# Substitutions in a minibinder against a Micrococcaceae secreted protein

Target sequence, possibly a single domain of the protein: MGRTLYIDVDGVICPFGPEGTTGWGSAWCHVDAGLLPVAYARELVDGLNSLARAEGVRCVWLTSWEELAPQYLCPAIGLDGGTWPYLSSTGPSGGTGWWKLRAIQDDVETTGPDAVAWIDDQLDFEAEAQAWARLLGRRIRLVSPYPRLGISPTDLAAVRTFLTQPMF

Starting binder, 67 residues: MDKFKLMSFRKEFVGLREAGRRDEAFAFLASFVKENEEDIDHSYDVSGLNEEERAYFYLRLLQKSVR

Here is the predicted structure of the unmutated complex.
């Protein structure tokens, strides 16, 4: 029993637009993450590191970066996600539809979390994922940032509250 | 974008980068981007990016296009 965060990189941690850090104050950092140059807010990374240390919170990479997120992104930006598991796009399911939905459904069924937060800029366009979330009801929180901005301080605070509040 | 095509590209691309063969890695990336242009979301304004910056930006978009 636990609380799990599933998180993407592009359009979430590392936005696509130059305006991506305007919500995070002054710092807009640029780095070559060994594979791709990315930009990010230091304060977001600090906030994610703090959330990952919260008791009962499990963090999981659900990103097309797959193993490259813990291997290359994390050391490049100072994110303590090097030991987070990642879900594979070539997982056991042979079903149709969005690979991330199949992967998270399998992980949720296998690990049985009490609460799930899923942050991915594509969620607003994924009707099947939204329908699945409605079935889970209060157990799941979807956050779909605008890909040019990425995750906002408000988004992170809401996710932190959701994952760290007592369940009744 | 086909997820196995992307995985195969990334394996070779990362290998070239790790070996310090940056010009070969970029040529490989530029070719991959051109070959898969139909899968790129062209709604993004890339007019301010140089050739190298645009190729990397497009790779990130191709990664997001995997279904």
């Amino acid at each position: 029993m636990g609380r799990t965060l599933y998180i993407d990189v592009d359009g979430v941690i590392c936005p696509f637009g130059p305006e991506g850090t305007t919500g995070w104050g002054s710092a807009w950092c640029h780095v070559d993450a060994g594979l791709l140059p990315v930009a990010y807010a230091r304060e977001l990374v600090d906030g994610l590191n703090s959330l990952a240390r919260a008791e009962g919170v499990r963090c999981v990479w659900l990103t097309s970066w797959e193993e490259l997120a813990p291997q290359y992104l994390c050391p490049a930006i100072g994110l303590d996600g090097g030991t987070w598991p990642y879900l594979s796009s070539t997982g056991p399911s042979g079903g149709t539809g969005w690979w991330k939905l199949r992967a998270i459904q399998d992980d949720v069924e296998t690990t049985g979390p009490d609460a799930v937060a899923w942050i991915d800029d594509q969620l607003d366009f994924e009707a099947e994922a939204q329908a699945w979330a409605r079935l889970l009801g209060r157990r799941i929180r979807l956050v779909s940032p605008y890909p040019r901005l990425g995750i906002s301080p408000t988004d992170l605070a809401a996710v932190r509250t959701f994952l760290t509040q007592p369940m009744f | 974008m086909d997820k196995f095509k992307l995985m195969s590209f990334r394996k070779e691309f990362v290998g070239l980068r790790e070996a310090g063969r940056r010009d070969e890695a970029f040529a490989f990336l530029a070719s991959f981007v051109k070959e898969n242009e139909e899968d790129i979301d062209h709604s993004y304004d890339v007019s301010g990016l140089n050739e190298e910056e645009r190729a990397y930006f497009y790779l990130r978009l191709l990664q997001k296009s995997v279904r």

The site consists mostly of target loops. It combines hydrophobic side chains (F16, L35, L36, L68, Y72) with an acidic cluster (D8, D10, D120, D121) and further carboxylates at D32, E66 and E67. Binder helix 1 runs past target T90, L35 and Y72, while helix 3 faces L36, F16 and the cluster.

All structures and binding outcomes here are computed predictions, with no affinity measurements behind them. Each variant is built from and compared with the reference, meaning the best design so far. Substitutions always refer to the binder.

## F13H and R60N

Together, F13H and R60N are expected to reduce affinity greatly, and the starting design remains the reference. In helix 1, H13 trades the phenyl contact with target L35 for a hydrogen bond to its backbone. In helix 3, R60 forms a salt bridge with target D10, hydrogen-bonds to the C14 and P15 backbone and touches L36. The short, neutral N60 only rests against target D10 and F16. Losing the arginine network is a plausible cause, although the substitutions are not tested separately.

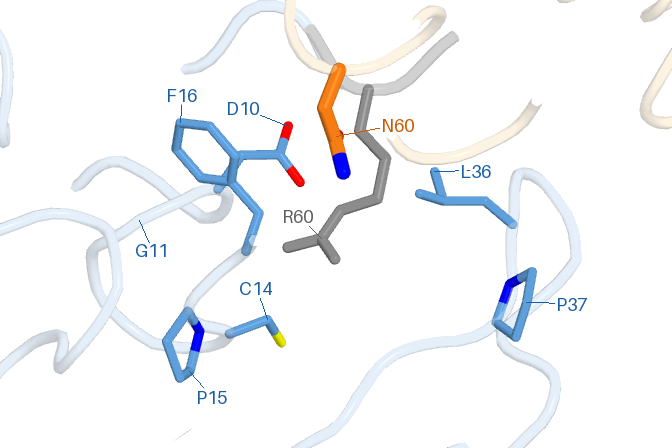
R60N is shown with the old side chain in gray, the new one in orange and target residues, including D10, C14, P15 and F16, in blue. The close-ups each come from a single predicted structure, whose polar contacts are dashed; the text counts only contacts that most of the models share.

## L61Q

L61Q comes out behind in the prediction and is dropped. The helix 3 leucine lies against the ring of target F16, whereas glutamine only grazes it. The polar amide probably covers this aromatic surface less well.

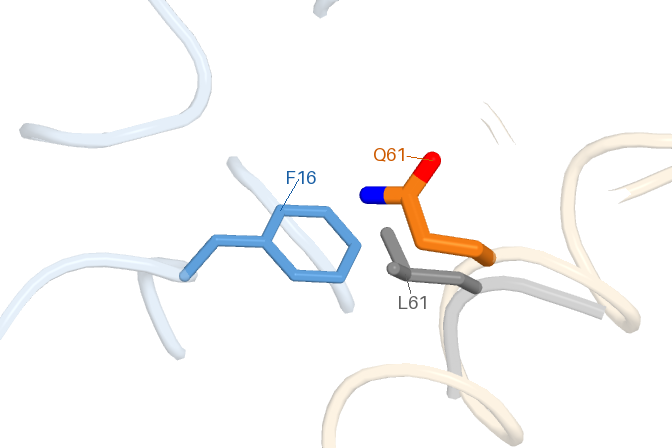
L61Q is shown beside target F16.

## Y56E and K64Y

Predicted binding is reduced by Y56E with K64Y, so neither is kept. Both sit in helix 3. E56 retains the tyrosine's contacts with target L36 and P37, but brings a charge to a nonpolar patch. K64 forms salt bridges with target D8, D120 and D121 and hydrogen-bonds to the D10 backbone. Y64 gives these up, though it hydrogen-bonds to target D121. A neutral ring cannot offset the cluster's charge, which may account for part of the loss.

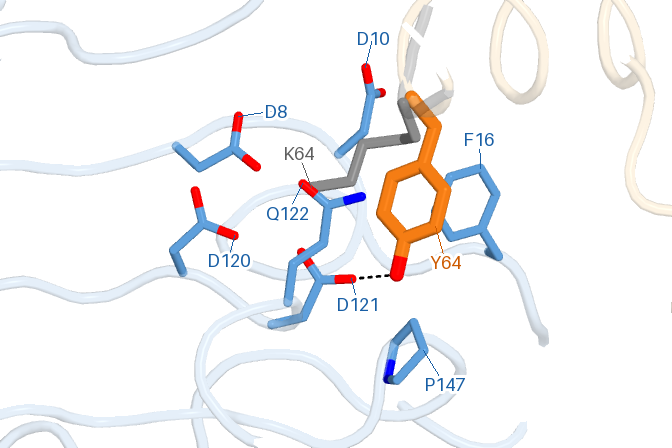
K64Y is shown among target D8, D10, F16, D120 and D121.

## R10Q

R10Q is expected to enhance affinity and becomes the reference. Like the arginine, this helix 1 glutamine hydrogen-bonds to the backbone of target S64 and touches L68, and it adds contact with L35. The arginine had no salt bridge, so a shorter, neutral donor may fit better between these leucines. Elsewhere, binder Q63 gains a hydrogen bond to target D10, while binder Y44 loses contact with target F16 and R148.

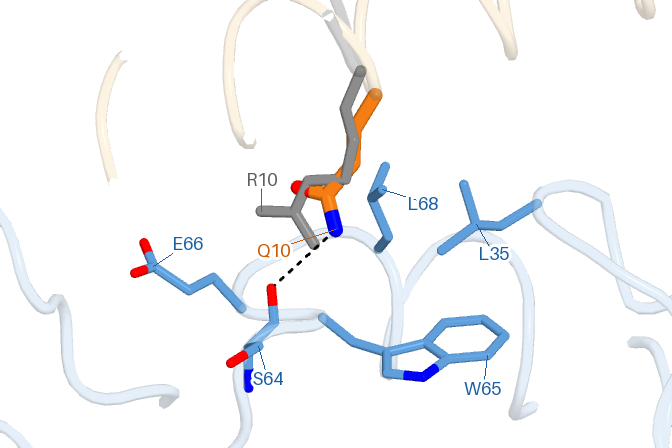
R10Q is shown with target L35, S64 and L68.

## L61R

With L61R, predicted binding is essentially unchanged, and leucine stays. Arginine preserves the contact with target F16, perhaps through its long aliphatic stem. Because it holds a contact that glutamine nearly lost, coverage of the ring may matter more here than polarity alone.

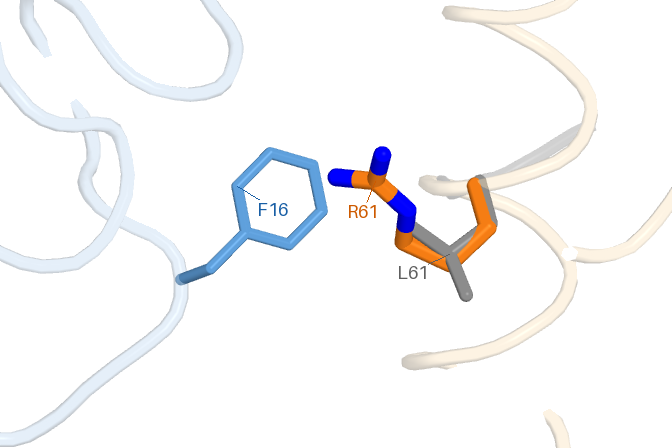
L61R is shown beside target F16.

## L61Y

L61Y is less likely to bind, by the model, and is not retained. Tyrosine also lies against target F16, so the contacts do not explain the decline. Touching F16 is evidently not sufficient, and a rigid ring may fit less well than leucine or flexible arginine.

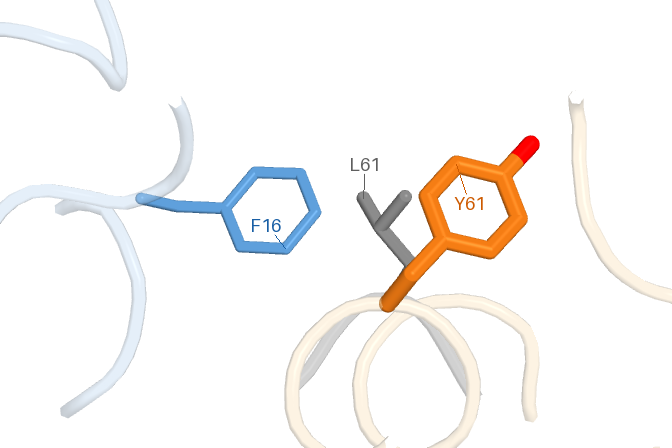
L61Y is shown with target F16.

## M7N and R67V

M7N with R67V leaves the prediction about level, and the reference stands. In helix 1, N7 loses the methionine's contact with target T90 and merely brushes S64 and E66. At the binder's C terminus, V67 gives up the arginine's contact with target W98 and salt bridge with E126, but keeps the backbone hydrogen bond to W99. Neither original side chain appears essential, unless the effects offset each other.

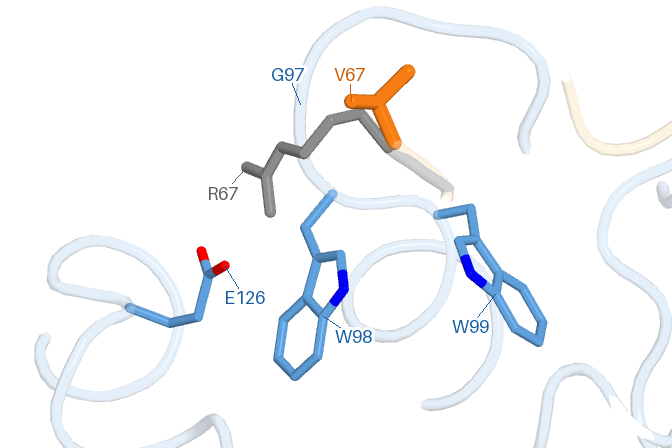
R67V is shown near target W98, W99 and E126.

## K3Y

K3Y makes no clear difference to predicted binding and is not adopted. Near the start of helix 1, the reference lysine touches target S89 and forms a salt bridge with E66. Tyrosine hydrogen-bonds to target E66 and the S89 backbone and reaches W99. These gains may be balanced by the lost ion pair and by losses elsewhere, including the hydrogen bond from binder E18 to target Y72.

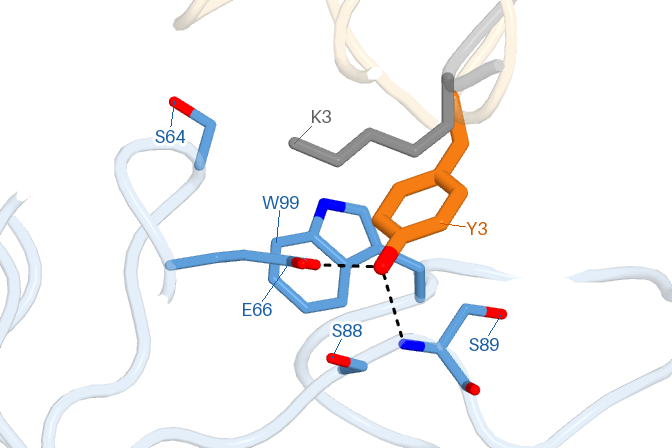
K3Y is shown with target E66, S89 and W99.

## L6F and R17F

The helix 1 pair L6F and R17F falls behind in the prediction and is discarded. Position 6 only skims target S64 with either side chain. R17 forms a salt bridge with target D32 and a hydrogen bond to the G34 backbone, which F17 replaces with nonpolar contacts to G34, L35 and Y72. The added packing may not repay the lost polar interactions, though a cost from F6 cannot be excluded.

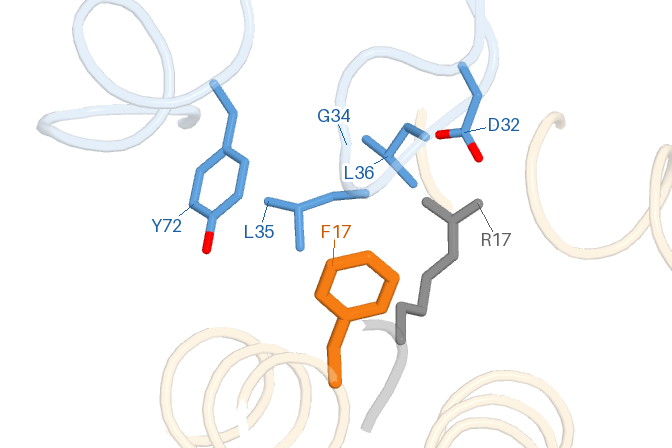
R17F is shown with target D32, G34, L35 and Y72.

## K64I

On its own, K64I is expected to reduce affinity, so lysine is retained. Isoleucine keeps the contact with target F16 and the backbone hydrogen bond to Q122, but loses the salt bridges to D8, D120 and D121 and the bond to the D10 backbone. It also removes a positive charge from near target K100, to no net benefit. As with tyrosine, the likely problem is an acidic cluster left without a cation.

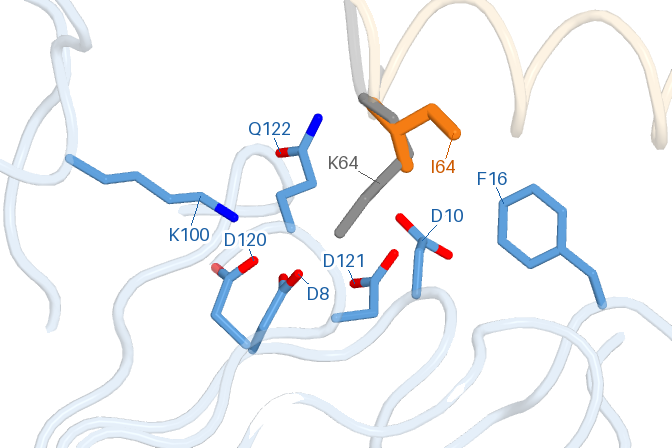
K64I is shown with target D8, D10, K100, D120 and D121.

## G15A and Q63M

Predicted affinity stays about the same with G15A and Q63M, and neither is carried forward. Helix 1 position 15 has no persistent target contact before or after. In helix 3, M63 exchanges the glutamine's hydrogen bond to target D10 for packing against L35, S64 and W65, while its backbone still bonds to S64. This position seems to accept polar or nonpolar contacts.

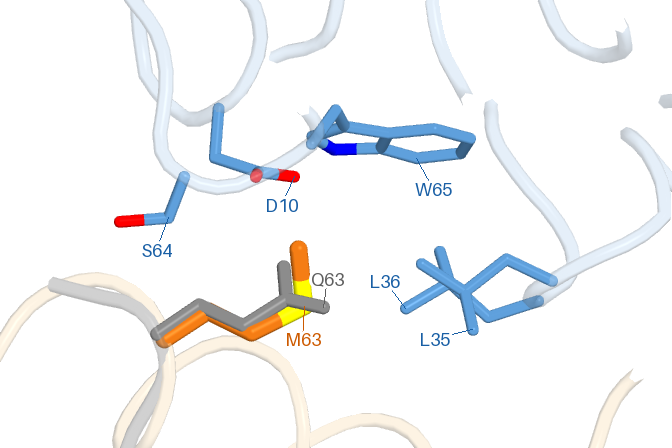
Q63M is shown among target D10, L35, S64 and W65.

## M7R and F57T

M7R with F57T comes out ahead in the prediction, and both join Q10 in the new reference. R7 leaves the methionine's contact with target T90 and forms salt bridges with E66 and E67, which the short, neutral asparagine could not do. In helix 3, T57 nearly loses the phenylalanine's contact with target F16, while binder Y44 regains contact with target F16 and R148. Charge pairing is an attractive explanation, but this variant cannot apportion the gain.

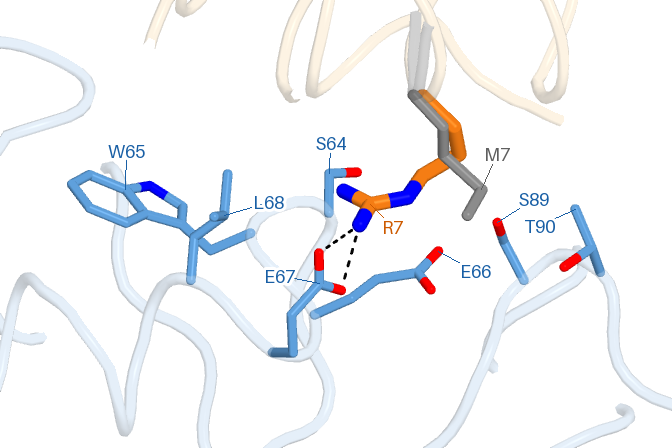
M7R is shown with target E66, E67 and T90.

## L6Y and L59I

The variant carrying L6Y and L59I is less likely to bind, by the model, and is set aside. Y6, like leucine, hardly reaches target S64. In helix 3, L59 rests against target L36, whereas the β-branched I59 makes only marginal contact. Binder V66 also loses contact with target W99. Looser packing may be responsible, but both variants with a ring at position 6 fall behind, so that substitution may contribute too.

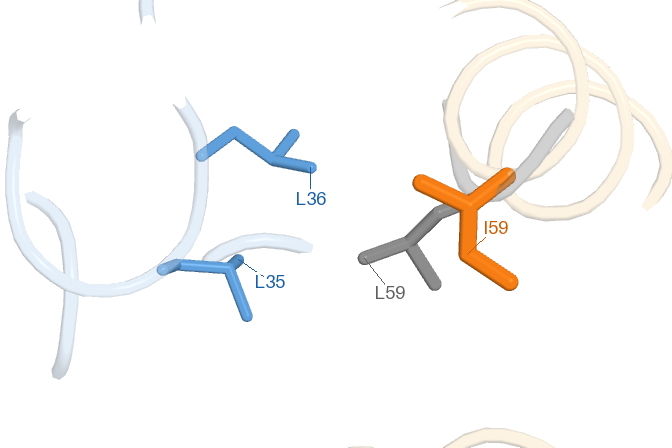
L59I is shown next to target L35 and L36.

## Q10N and Y56W

Predicted binding declines with Q10N and Y56W, leaving the reference in place. N10 keeps the hydrogen bond to the target S64 backbone and the L35 contact but, being a methylene shorter, no longer reaches L68. W56 touches target L36 and P37 as tyrosine does. Nearby, binder R60 loses its backbone partner at target C14 and gains one at P37. Either the shorter amide or the bulkier ring could be the cause.

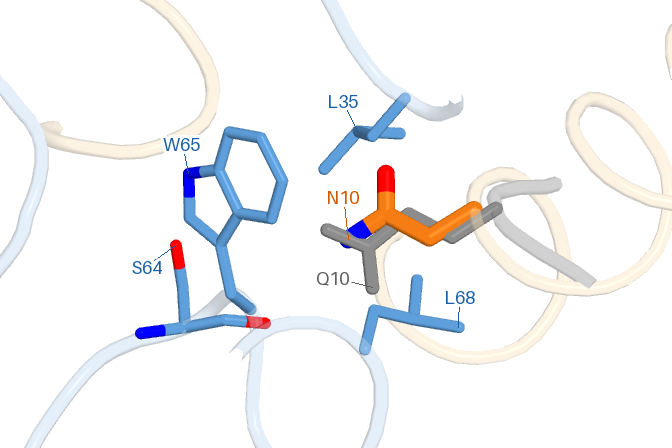
Q10N is shown with target L35, S64 and L68.

## K3M and L61Y

Combining K3M with L61Y is expected to reduce affinity, and neither is kept. M3 loses the lysine's hydrogen bond to the target S89 backbone and its T90 contact, lying instead against S64, E66, S89 and W99. Y61 again contacts target F16. Since L61Y alone lowered predicted binding earlier, it may suffice to explain this result, and the effect of M3 remains uncertain.

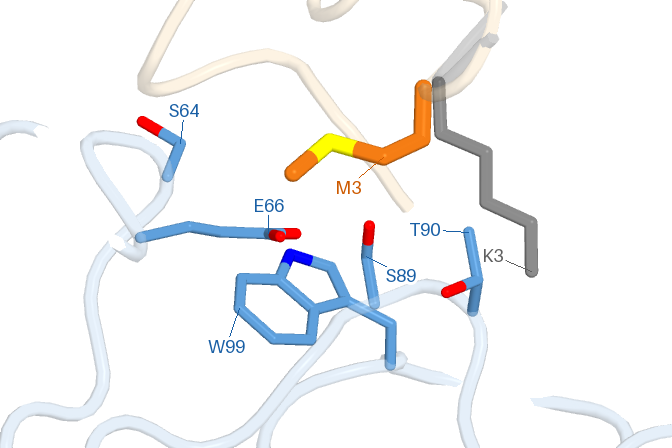
K3M is shown with target E66, S89, T90 and W99.

## R17H

R17H comes out behind in the prediction, so arginine remains. Histidine preserves the hydrogen bond to the target G34 backbone and adds contact with L35, but it is shorter, mostly uncharged and forms no salt bridge with D32. Phenylalanine lost the same ion pair, and this single substitution strengthens the inference that it matters.

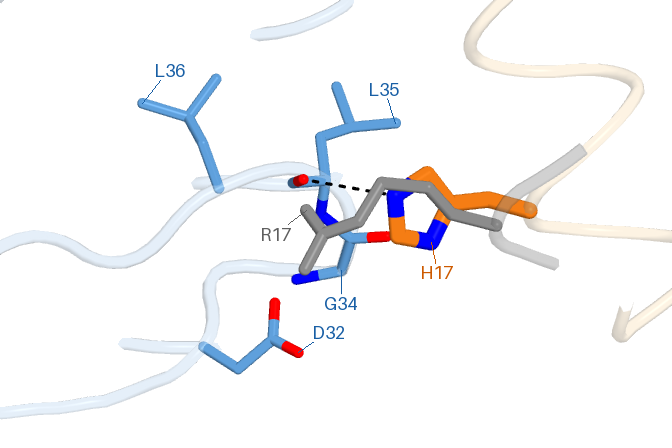
R17H is shown with target D32, G34 and L35.

## Y56F and T57F

Y56F with T57F leaves predicted binding about unchanged, and the reference is kept. F56 maintains the contacts with target L36 and P37, suggesting that the hydroxyl is dispensable. F57 restores packing against target F16 as binder Y44 loses it. Restoring F57 at no evident cost points to R7 as the main source of the earlier gain, although Y56F prevents a clean comparison.

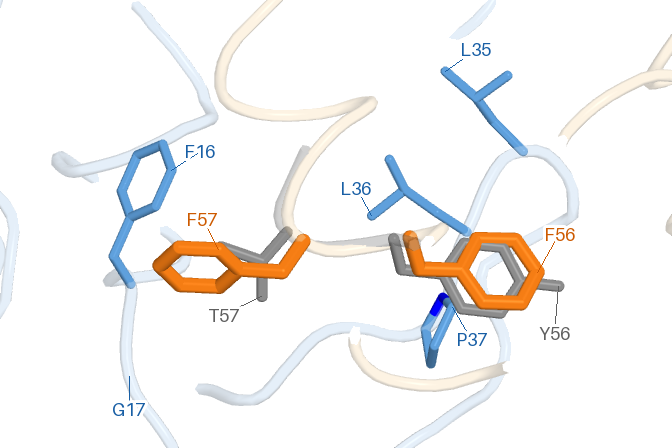
Y56F and T57F are shown with target F16, L36 and P37.

## Final design

The best design carries M7R, R10Q and F57T. It comes out far ahead of the starting binder in the prediction, and its interface is modelled with confidence.

Final sequence: MDKFKLRSFQKEFVGLREAGRRDEAFAFLASFVKENEEDIDHSYDVSGLNEEERAYTYLRLLQKSVR

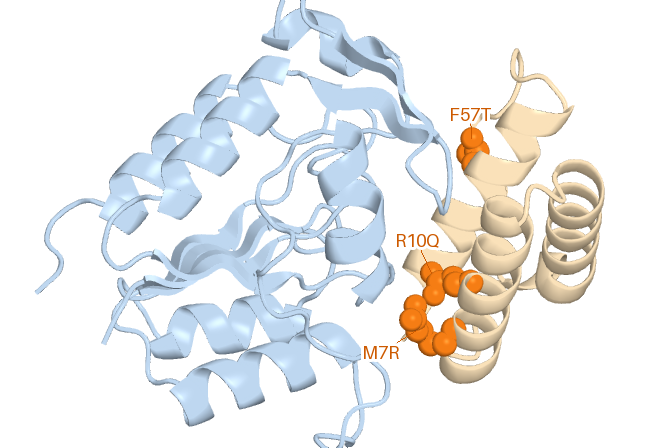
The final complex is shown with the target in pale blue, the binder in pale orange and the side chains that differ from the start as orange spheres.

## What the target favors

The predictions favor long, positively charged binder side chains opposite the target's carboxylates. Single substitutions support K64 in the acidic cluster and R17 at target D32. Paired substitutions also point to R60 at target D10 and the adjoining backbone, and to R7 at target E66 and E67. At binder position 10, which faces leucines, the preference is for neutral glutamine, able to bond to the target S64 backbone while touching both L35 and L68.

Around these polar contacts, the favored design covers target L35 with F13, target L36 with L59 and a tyrosine or phenylalanine at 56, and target F16 with L61, where arginine is also tolerated. Binder positions 3, 15, 57, 63 and 67 appear more permissive.

The predictions argue against removing the charge at binder positions 17 or 64 and against glutamine or tyrosine at 61. With less certainty, they also disfavor shortening R60 or Q10, isoleucine at 59 and rings at 6. In these models, extra nonpolar contact does not make up for leaving target D32 or the acidic cluster without a positive partner.